# Substitutions in a minibinder against an Lrp/AsnC family regulator

The target, an Lrp/AsnC family transcriptional regulator from Haloarchaeobius (possibly one domain): MRDLDDTDLNILRLLLEDASRTYSDIADVVGVSPPTVSDRIDRLRSMGIIRRFTIDIDMDKLSDGVAVLAEVDLCPTIDDDVLDRFADLPAVDHAYLTADSRVVLKANVARGEVRELLAGAVDLDRVENYEVSLLSADRWEPQVTDANADVPEGTEQQIVR

The starting 69-residue binder: SLRRFYRAALRYVEQVKASGEGDPKIIQFIELLIDDLEASIEAGEDKLAEKVREQLERNPELAEFVASQ

Predicted complex (target, then binder):
């Protein structure tokens, strides 16, 4: 399924740590030429493994609102358009669609904005339930392993931070 | 009633703010839910309003305060 080598995986690890690294700096760490790094990144993007480059912002420091997790039960018809509508809302950082047709949102909202956020994506009479949890903390630290799920946990020689 | 619950929840928040001891983010979150409750009541959306009431009642201090009213 994946046809990636150690160079590809190490490039991904370095970019996950800090995507502002230059190709030259990546090349020095990985032990290849900068053109090789460029070619590998282009391939990872064309494969869809790298979806896009973006930045990670602490929205609490930027906004007067609070970070919430909203779970929305909709009437049984769910399609990709619903997820996109939620994901396109300005307050929504992340949107998920579960296999059992629930939408889960991470959002930064102020007073009176949760109901308005829902109404921006769907007719409220489609909403069977919603629950909102205040988020006090979060971590996003994705990891890339050396291989598929065959690598045993705790094998320090095979795991690079 | 939902309006009676709404008014009691407002009094709870006023009391906590006057004490100066509440966590500001928790207070803001409760106020956010109280605003959702009011909007749902005013729109006649009783099903959603009851769901917001249930969420507010998950805060045990608020629920206890409202029950004492």
């Amino acid at each position: 399924m994946r046809d990636l080598d150690d160079t590809d995986l190490n490039i991904l690890r370095l970019l996950l740590e800090d995507a502002s690294r230059t190709y030259s700096d990546i090349a020095d760490v990985v032990g290849v030429s900068p053109p090789t790094v460029s070619d590998r990144i282009d391939r990872l993007r064309s494969m869809g493994i790298i979806r896009r480059f973006t930045i990670d912002i602490d929205m609490d420091k930027l906004s007067d609102g609070v970070a919430v997790l909203a779970e929305v039960d909709l009437c049984p018809t769910i399609d990709d358009d619903v997820l996109d509508r939620f994901a396109d809302l300005p307050a929504v950082d992340h949107a998920y669609l579960t296999a059992d047709s629930r939408v889960v949102l991470k959002a930064n909202v102020a007073r009176g904005e949760v109901r308005e956020l829902l109404a921006g994506a769907v007719d409220l009479d489609r909403v069977e339930n919603y629950e909102v949890s205040l988020l006090s903390a979060d971590r996003w630290e994705p990891q890339v392993t050396d291989a598929n799920a065959d690598v045993p946990e705790g094998t320090e020689q095979q795991i690079v931070r | 009633s939902l309006r009676r619950f709404y008014r009691a929840a407002l009094r709870y928040v006023e009391q906590v703010k006057a004490s100066g001891e509440g966590d500001p983010k928790i207070i803001q979150f409760i106020e956010l839910l109280i605003d959702d409750l009011e909007a749902s009541i005013e729109a006649g959306e009783d099903k959603l309003a009851e769901k917001v009431r249930e969420q507010l009642e998950r805060n045990p201090e608020l629920a206890e305060f409202v029950a004492s009213q």

The site includes target strand residues V66, V68, V109 and E128 to L134, alongside the loop and helix spanning R111 to R115. The binder faces it with helix 2, including positions 25 to 43, and helix 3, including 47 to 58. All structures and binding outcomes here come from computation, not experiment.

Each candidate modifies the baseline, the best design so far.

## F29Q, D36E, E64R, S68R

What follows from changing helices 2 and 4 together?

Prediction: The calculation strongly disfavors this candidate. In the baseline, binder F29 rests against target V68 and V132 to L134, while binder D36 hydrogen-bonds to target Y130 and the R115 backbone. Neither helix 4 position makes steady contact. The candidate has no reliable pose, leaving the cause unresolved.

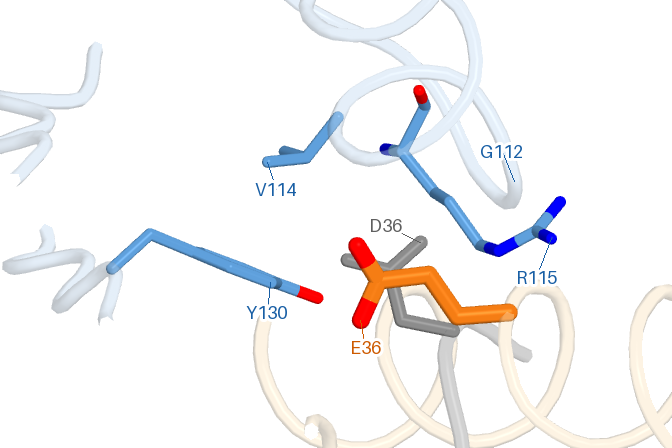
D36E overlaid on the baseline pose near target G112, V114, R115 and Y130, with the old side chain gray, the new orange and target residues blue. Throughout, dashed lines are the polar contacts of just the one model drawn; a bond that most other predictions lack is treated as absent in the text.

## Q28R, A43L

How do two longer side chains fare on helix 2?

Prediction: The pair is disfavored. Binder Q28 originally touches target V66 and hydrogen-bonds to the target D64 backbone, while binder A43 grazes target R115. Arginine might lose that bond or leucine crowd the edge, but the new placement is uncertain.

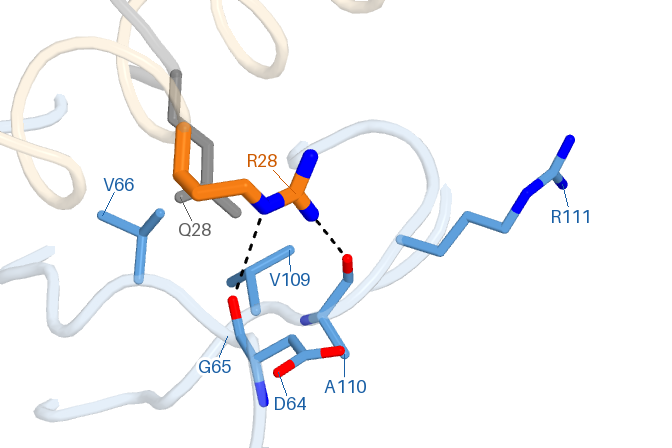
Q28R near target D64, V66 and R111.

## A39L, K47Q, Q55F

What if two positions become more hydrophobic and a lysine turns neutral?

Prediction: This combination is strongly disfavored. Binder A39 and K47 originally touch target R115 and E128 respectively, and binder Q55 hydrogen-bonds to the backbone of target Y130 and V132. Phenylalanine's side chain cannot form those bonds, a plausible cost, although no dependable pose confirms it.

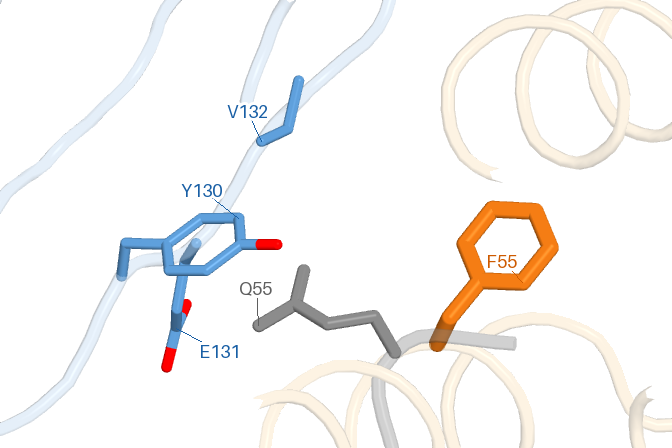
Q55F overlaid on the baseline pose beside target Y130, E131 and V132.

## Q28M, F29Y, D35W, A43I

How does the site respond to a bulkier helix 2?

Prediction: The calculation strongly disfavors it and cannot place the binder confidently. D35W removes the charge that pairs with target R111, Q28M removes a hydrogen-bonding amide, and F29Y adds a hydroxyl near hydrophobic target residues. Any could contribute.

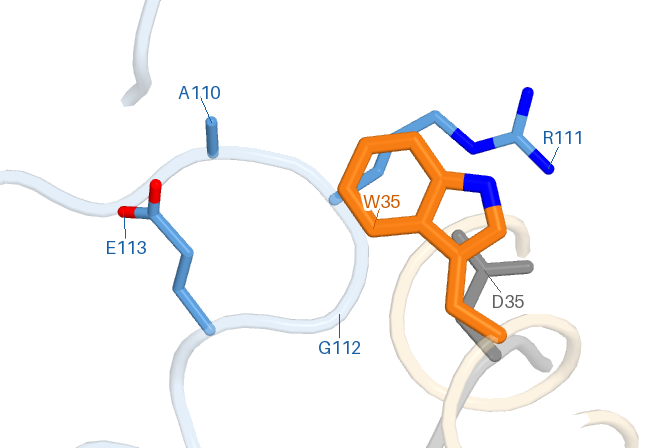
D35W overlaid on the baseline pose near target A110 to E113.

## Q28L, K51I

What happens when both contacting helices receive a branched hydrophobic residue?

Prediction: The candidate is favored and becomes the baseline. Binder L28 gives up the hydrogen bond to target D64 and lies against target G65 and V66. Binder position 51 shifts from target N129 to L118 and L124. Burying more nonpolar surface may explain the gain, though neither substitution is tested alone.

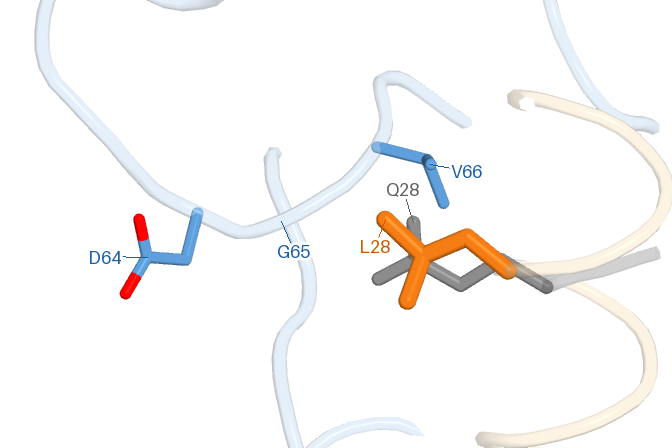
Q28L beside target D64, G65 and V66.

## D36Q, S40D

What comes of moving a negative charge one turn along helix 2?

Prediction: The move is strongly disfavored. In the baseline, binder D36 hydrogen-bonds to the backbone of target V114 and R115, and binder S40 also bonds to R115. Disturbing this network may be costly here, but no trustworthy pose emerges.

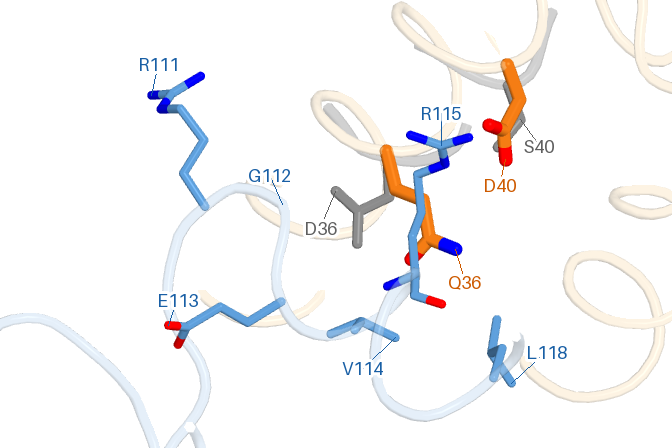
D36Q and S40D overlaid on the baseline pose near target G112, V114 and R115.

## I26L, L28F, L33Y, D35Y

How does helix 2 fare with three more aromatic rings and a leucine?

Prediction: The calculation strongly disfavors the set. Binder L28 and L33 originally meet target V66 and V114 respectively, where rings may fit poorly. D35Y also forfeits the salt bridge to target R111. With placement uncertain, both explanations remain inferences.

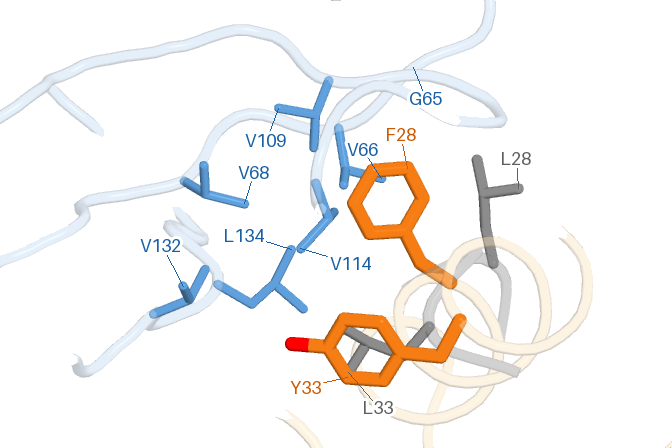
L28F and L33Y overlaid on the baseline pose near target G65, V66 and V114.

## L28Q, F29H, S40Q, E45D

What if positions 28 and 29 turn polar, 40 lengthens and 45 shortens?

Prediction: This candidate is strongly disfavored and lacks a reliable pose. It replaces binder L28 and F29, which together cover target G65, V66, V68, V132 and L134. It also changes the reach of binder S40 and loop residue E45, both partners of target R115. These effects cannot be separated.

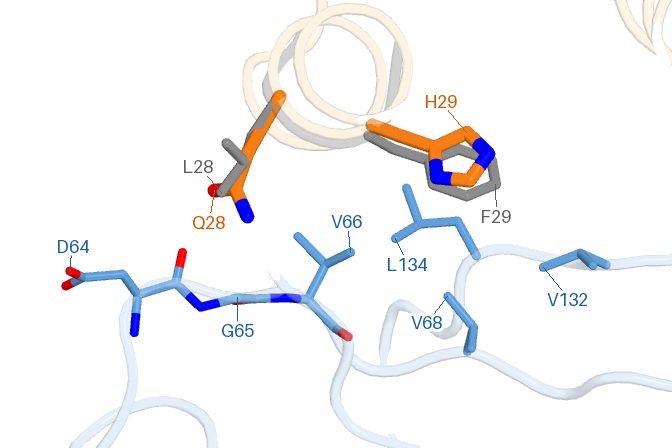
F29H and L28Q overlaid on the baseline pose near target V66, V68, V132 and L134.

## I26L, L28R, F29W, L48V

What results from reshaping three hydrophobic residues and adding an arginine?

Prediction: The result is strongly disfavored. Tryptophan may overfill the space of binder F29, while valine may fall short of target L118, A119 and L124, which binder L48 reaches. The modelled arrangement is too uncertain to tell.

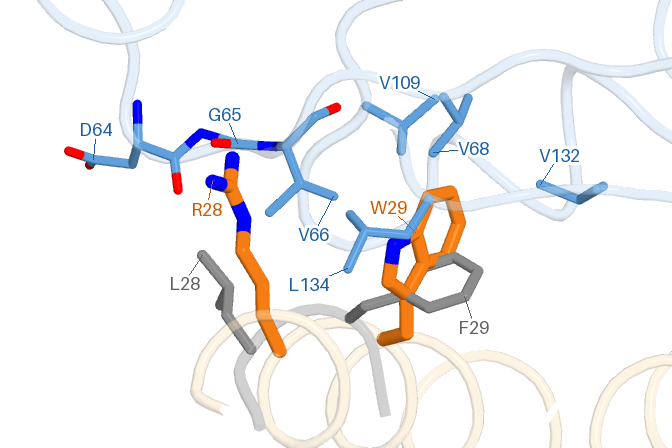
F29W and L28R overlaid on the baseline pose near target V66, V68, V132 and L134.

## F29Q, L32F, S40D, E57L

What if the phenylalanine moves along helix 2, with aspartate at 40 and leucine at 57?

Prediction: The calculation favors this candidate, and all four substitutions carry forward. Binder F32 covers target V66, V68, V132 and L134, the patch formerly under binder F29, and also touches target R111 and V114. Binder Q29 now hydrogen-bonds to the backbone of target V132 and L134, as suits an amide beside a strand. Binder D40 turns a hydrogen bond with target R115 into a salt bridge. Binder L57 makes no steady contact.

Elsewhere, binder K25 trades its salt bridge with target D60 for contact with target S136, and binder L28 leaves target V66. F29Q and S40D each appear in earlier disfavored candidates, so their value may depend on neighbors such as F32.

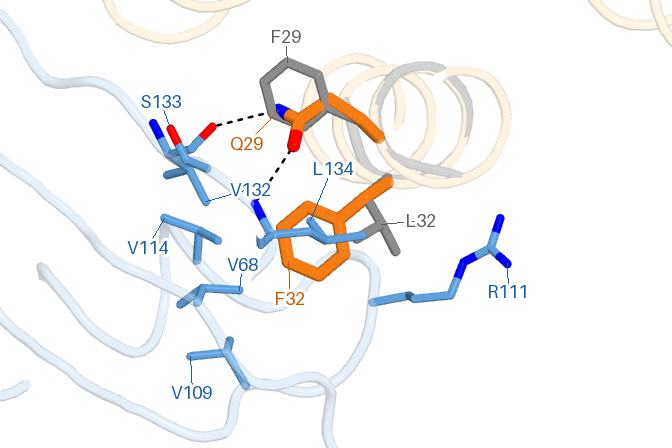
L32F and F29Q, with the old binder overlaid on the new pose, near target V68, V114, V132 and L134.

## K25S, Q29V, A39Y

How do two smaller residues and a larger one affect helix 2?

Prediction: They are strongly disfavored, with no dependable placement. Valine cannot reproduce the side-chain hydrogen bonds of binder Q29. Serine may also lose contact with target S136, and tyrosine may crowd target G112, which binder A39 touches.

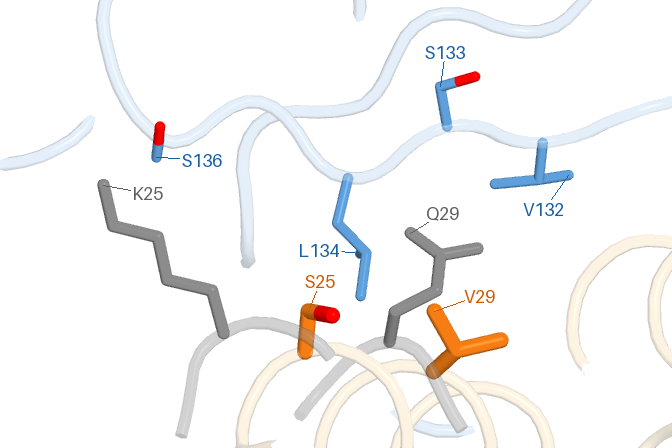
Q29V and K25S near target V132, S133, L134 and S136.

## L28D, D36Q, E54A

What follows from adding one acidic residue and removing two?

Prediction: This set is favored and becomes the baseline. Binder D36 hydrogen-bonds to the backbone of target G112 and V114; the longer Q36 bonds to that of target E113 and V114 while resting against G112 and V114. Binder D28 only brushes the target, and A54 has no steady contact. A better fit at 36 is plausible but not isolated, and the earlier loss with D36Q and S40D suggests that context matters.

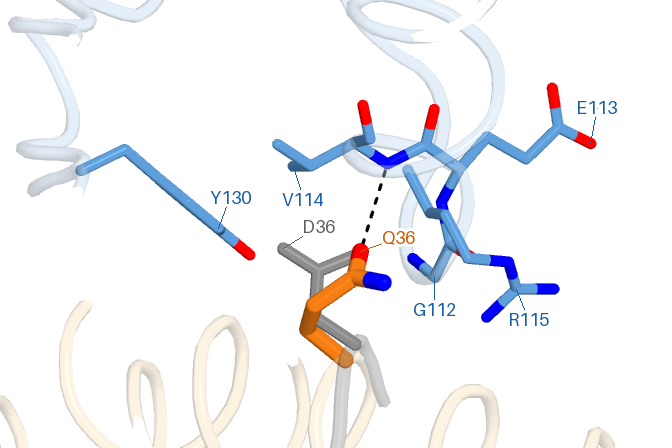
D36Q beside target G112 to R115 and Y130.

## D28S, D35G

What happens when two aspartates become small and neutral?

Prediction: The calculation strongly disfavors the pair. Binder position 28 stays peripheral, but G35 loses the salt bridge to target R111. That loss, perhaps with glycine's tendency to destabilize helices, is the likelier cause.

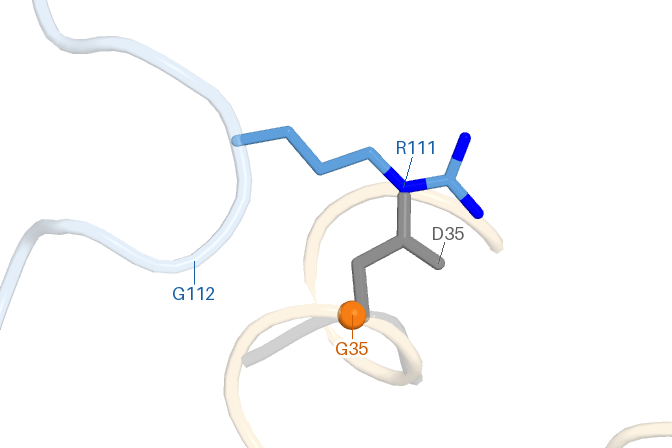
D35G beside target R111 and G112.

## D28R, D40S

How does a more positive helix 2 fare?

Prediction: It is strongly disfavored. Binder S40 loses the salt bridge to target R115, and a new one from binder E45 apparently fails to compensate. Binder Q36 also loses its bond to target E113, while binder R28 hardly reaches the target.

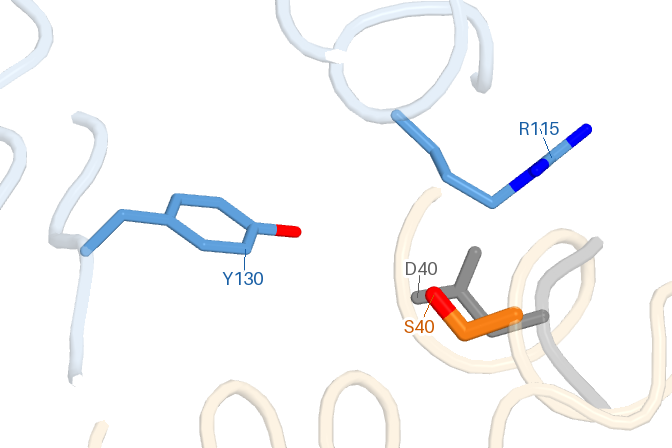
D40S beside target R115 and Y130.

## L33M, Q36E, L48F, I51R

What if two leucines change shape and two charges are added?

Prediction: The calculation strongly disfavors this candidate, for reasons the contacts do not explain. Binder E36 hydrogen-bonds to the target backbone from G112 to V114, binder F48 adds contact with target Y130, and binder R51 bonds to the target E128 backbone while leaving Y130. Binder M33 remains marginal. Partly burying new charges may carry a cost.

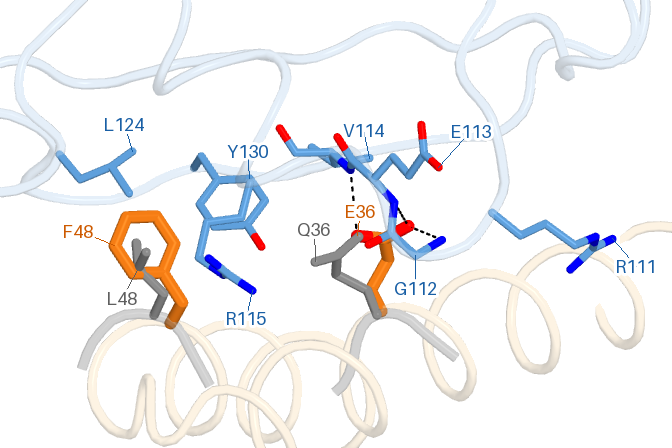
Q36E and L48F near target G112 to R115, L124 and Y130.

## F32L, E45N, R58E

What comes of restoring L32, neutralizing 45 and reversing the charge at 58?

Prediction: Together they are strongly disfavored. Binder L32 misses target V114, and binder N45 largely withdraws from target R115. R58E replaces a salt bridge to target E131 with neighboring negative charges. Reduced packing and repulsion probably both contribute.

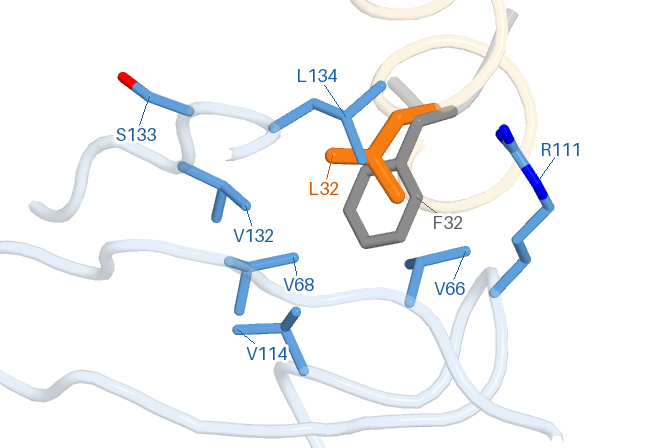
F32L near target V68, V114, V132 and L134.

## D40N, A43F

How do an amide and a ring fare late in helix 2?

Prediction: The calculation strongly disfavors them and finds no reliable pose. Asparagine lacks the charge that pairs binder D40 with target R115, and phenylalanine might crowd that same arginine.

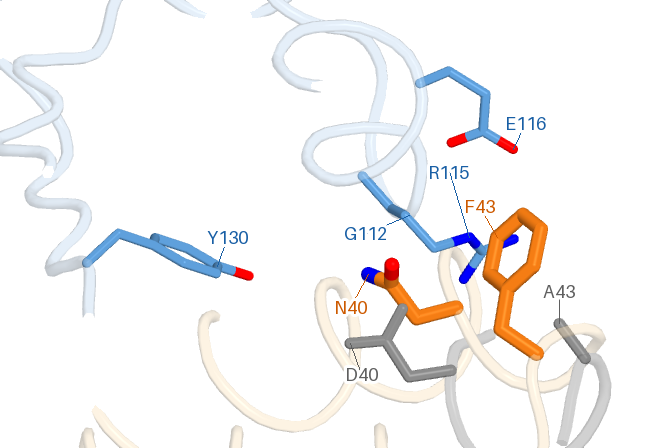
A43F and D40N overlaid on the baseline pose near target G112, R115, E116 and Y130.

## The resulting design

The best design is the L28D, D36Q, E54A candidate: SLRRFYRAALRYVEQVKASGEGDPKIIDQIEFLIDQLEADIEAGEDKLAEIVRAQLLRNPELAEFVASQ

Relative to the start, it carries Q28D, F29Q, L32F, D36Q, S40D, K51I, E54A and E57L. It is strongly favored over that design, with a confidently predicted interface.

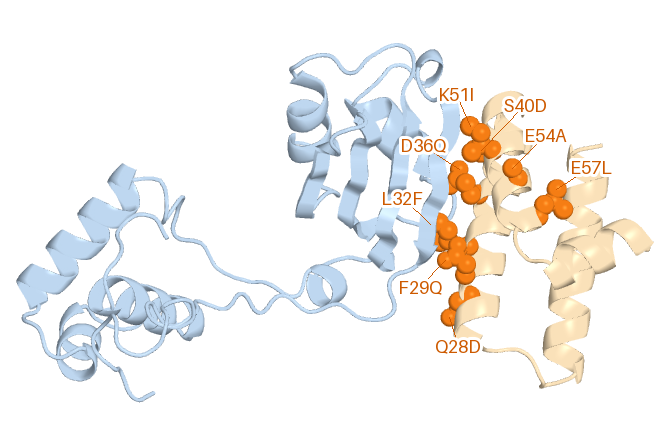
The final complex, with the target pale blue, the binder pale orange and side chains differing from the start as orange spheres.

## What this target wants from a binder

The predictions favor a hydrophobic center, with binder F32 against target V68, V114, V132 and L134. Alongside it, binder L48 meets target L124 and V127, and binder I51 meets target N129 and Y130. They also favor glutamines at binder positions 29, 36 and 55 to hydrogen-bond with the target backbone, and complementary charges: binder D35, D40 and R58 opposite target R111, R115 and E131 respectively.

Candidates that remove those charges, or enlarge binder A39 or A43, are disfavored. Because substitutions always come in groups, these predicted preferences describe a combination rather than independent rules.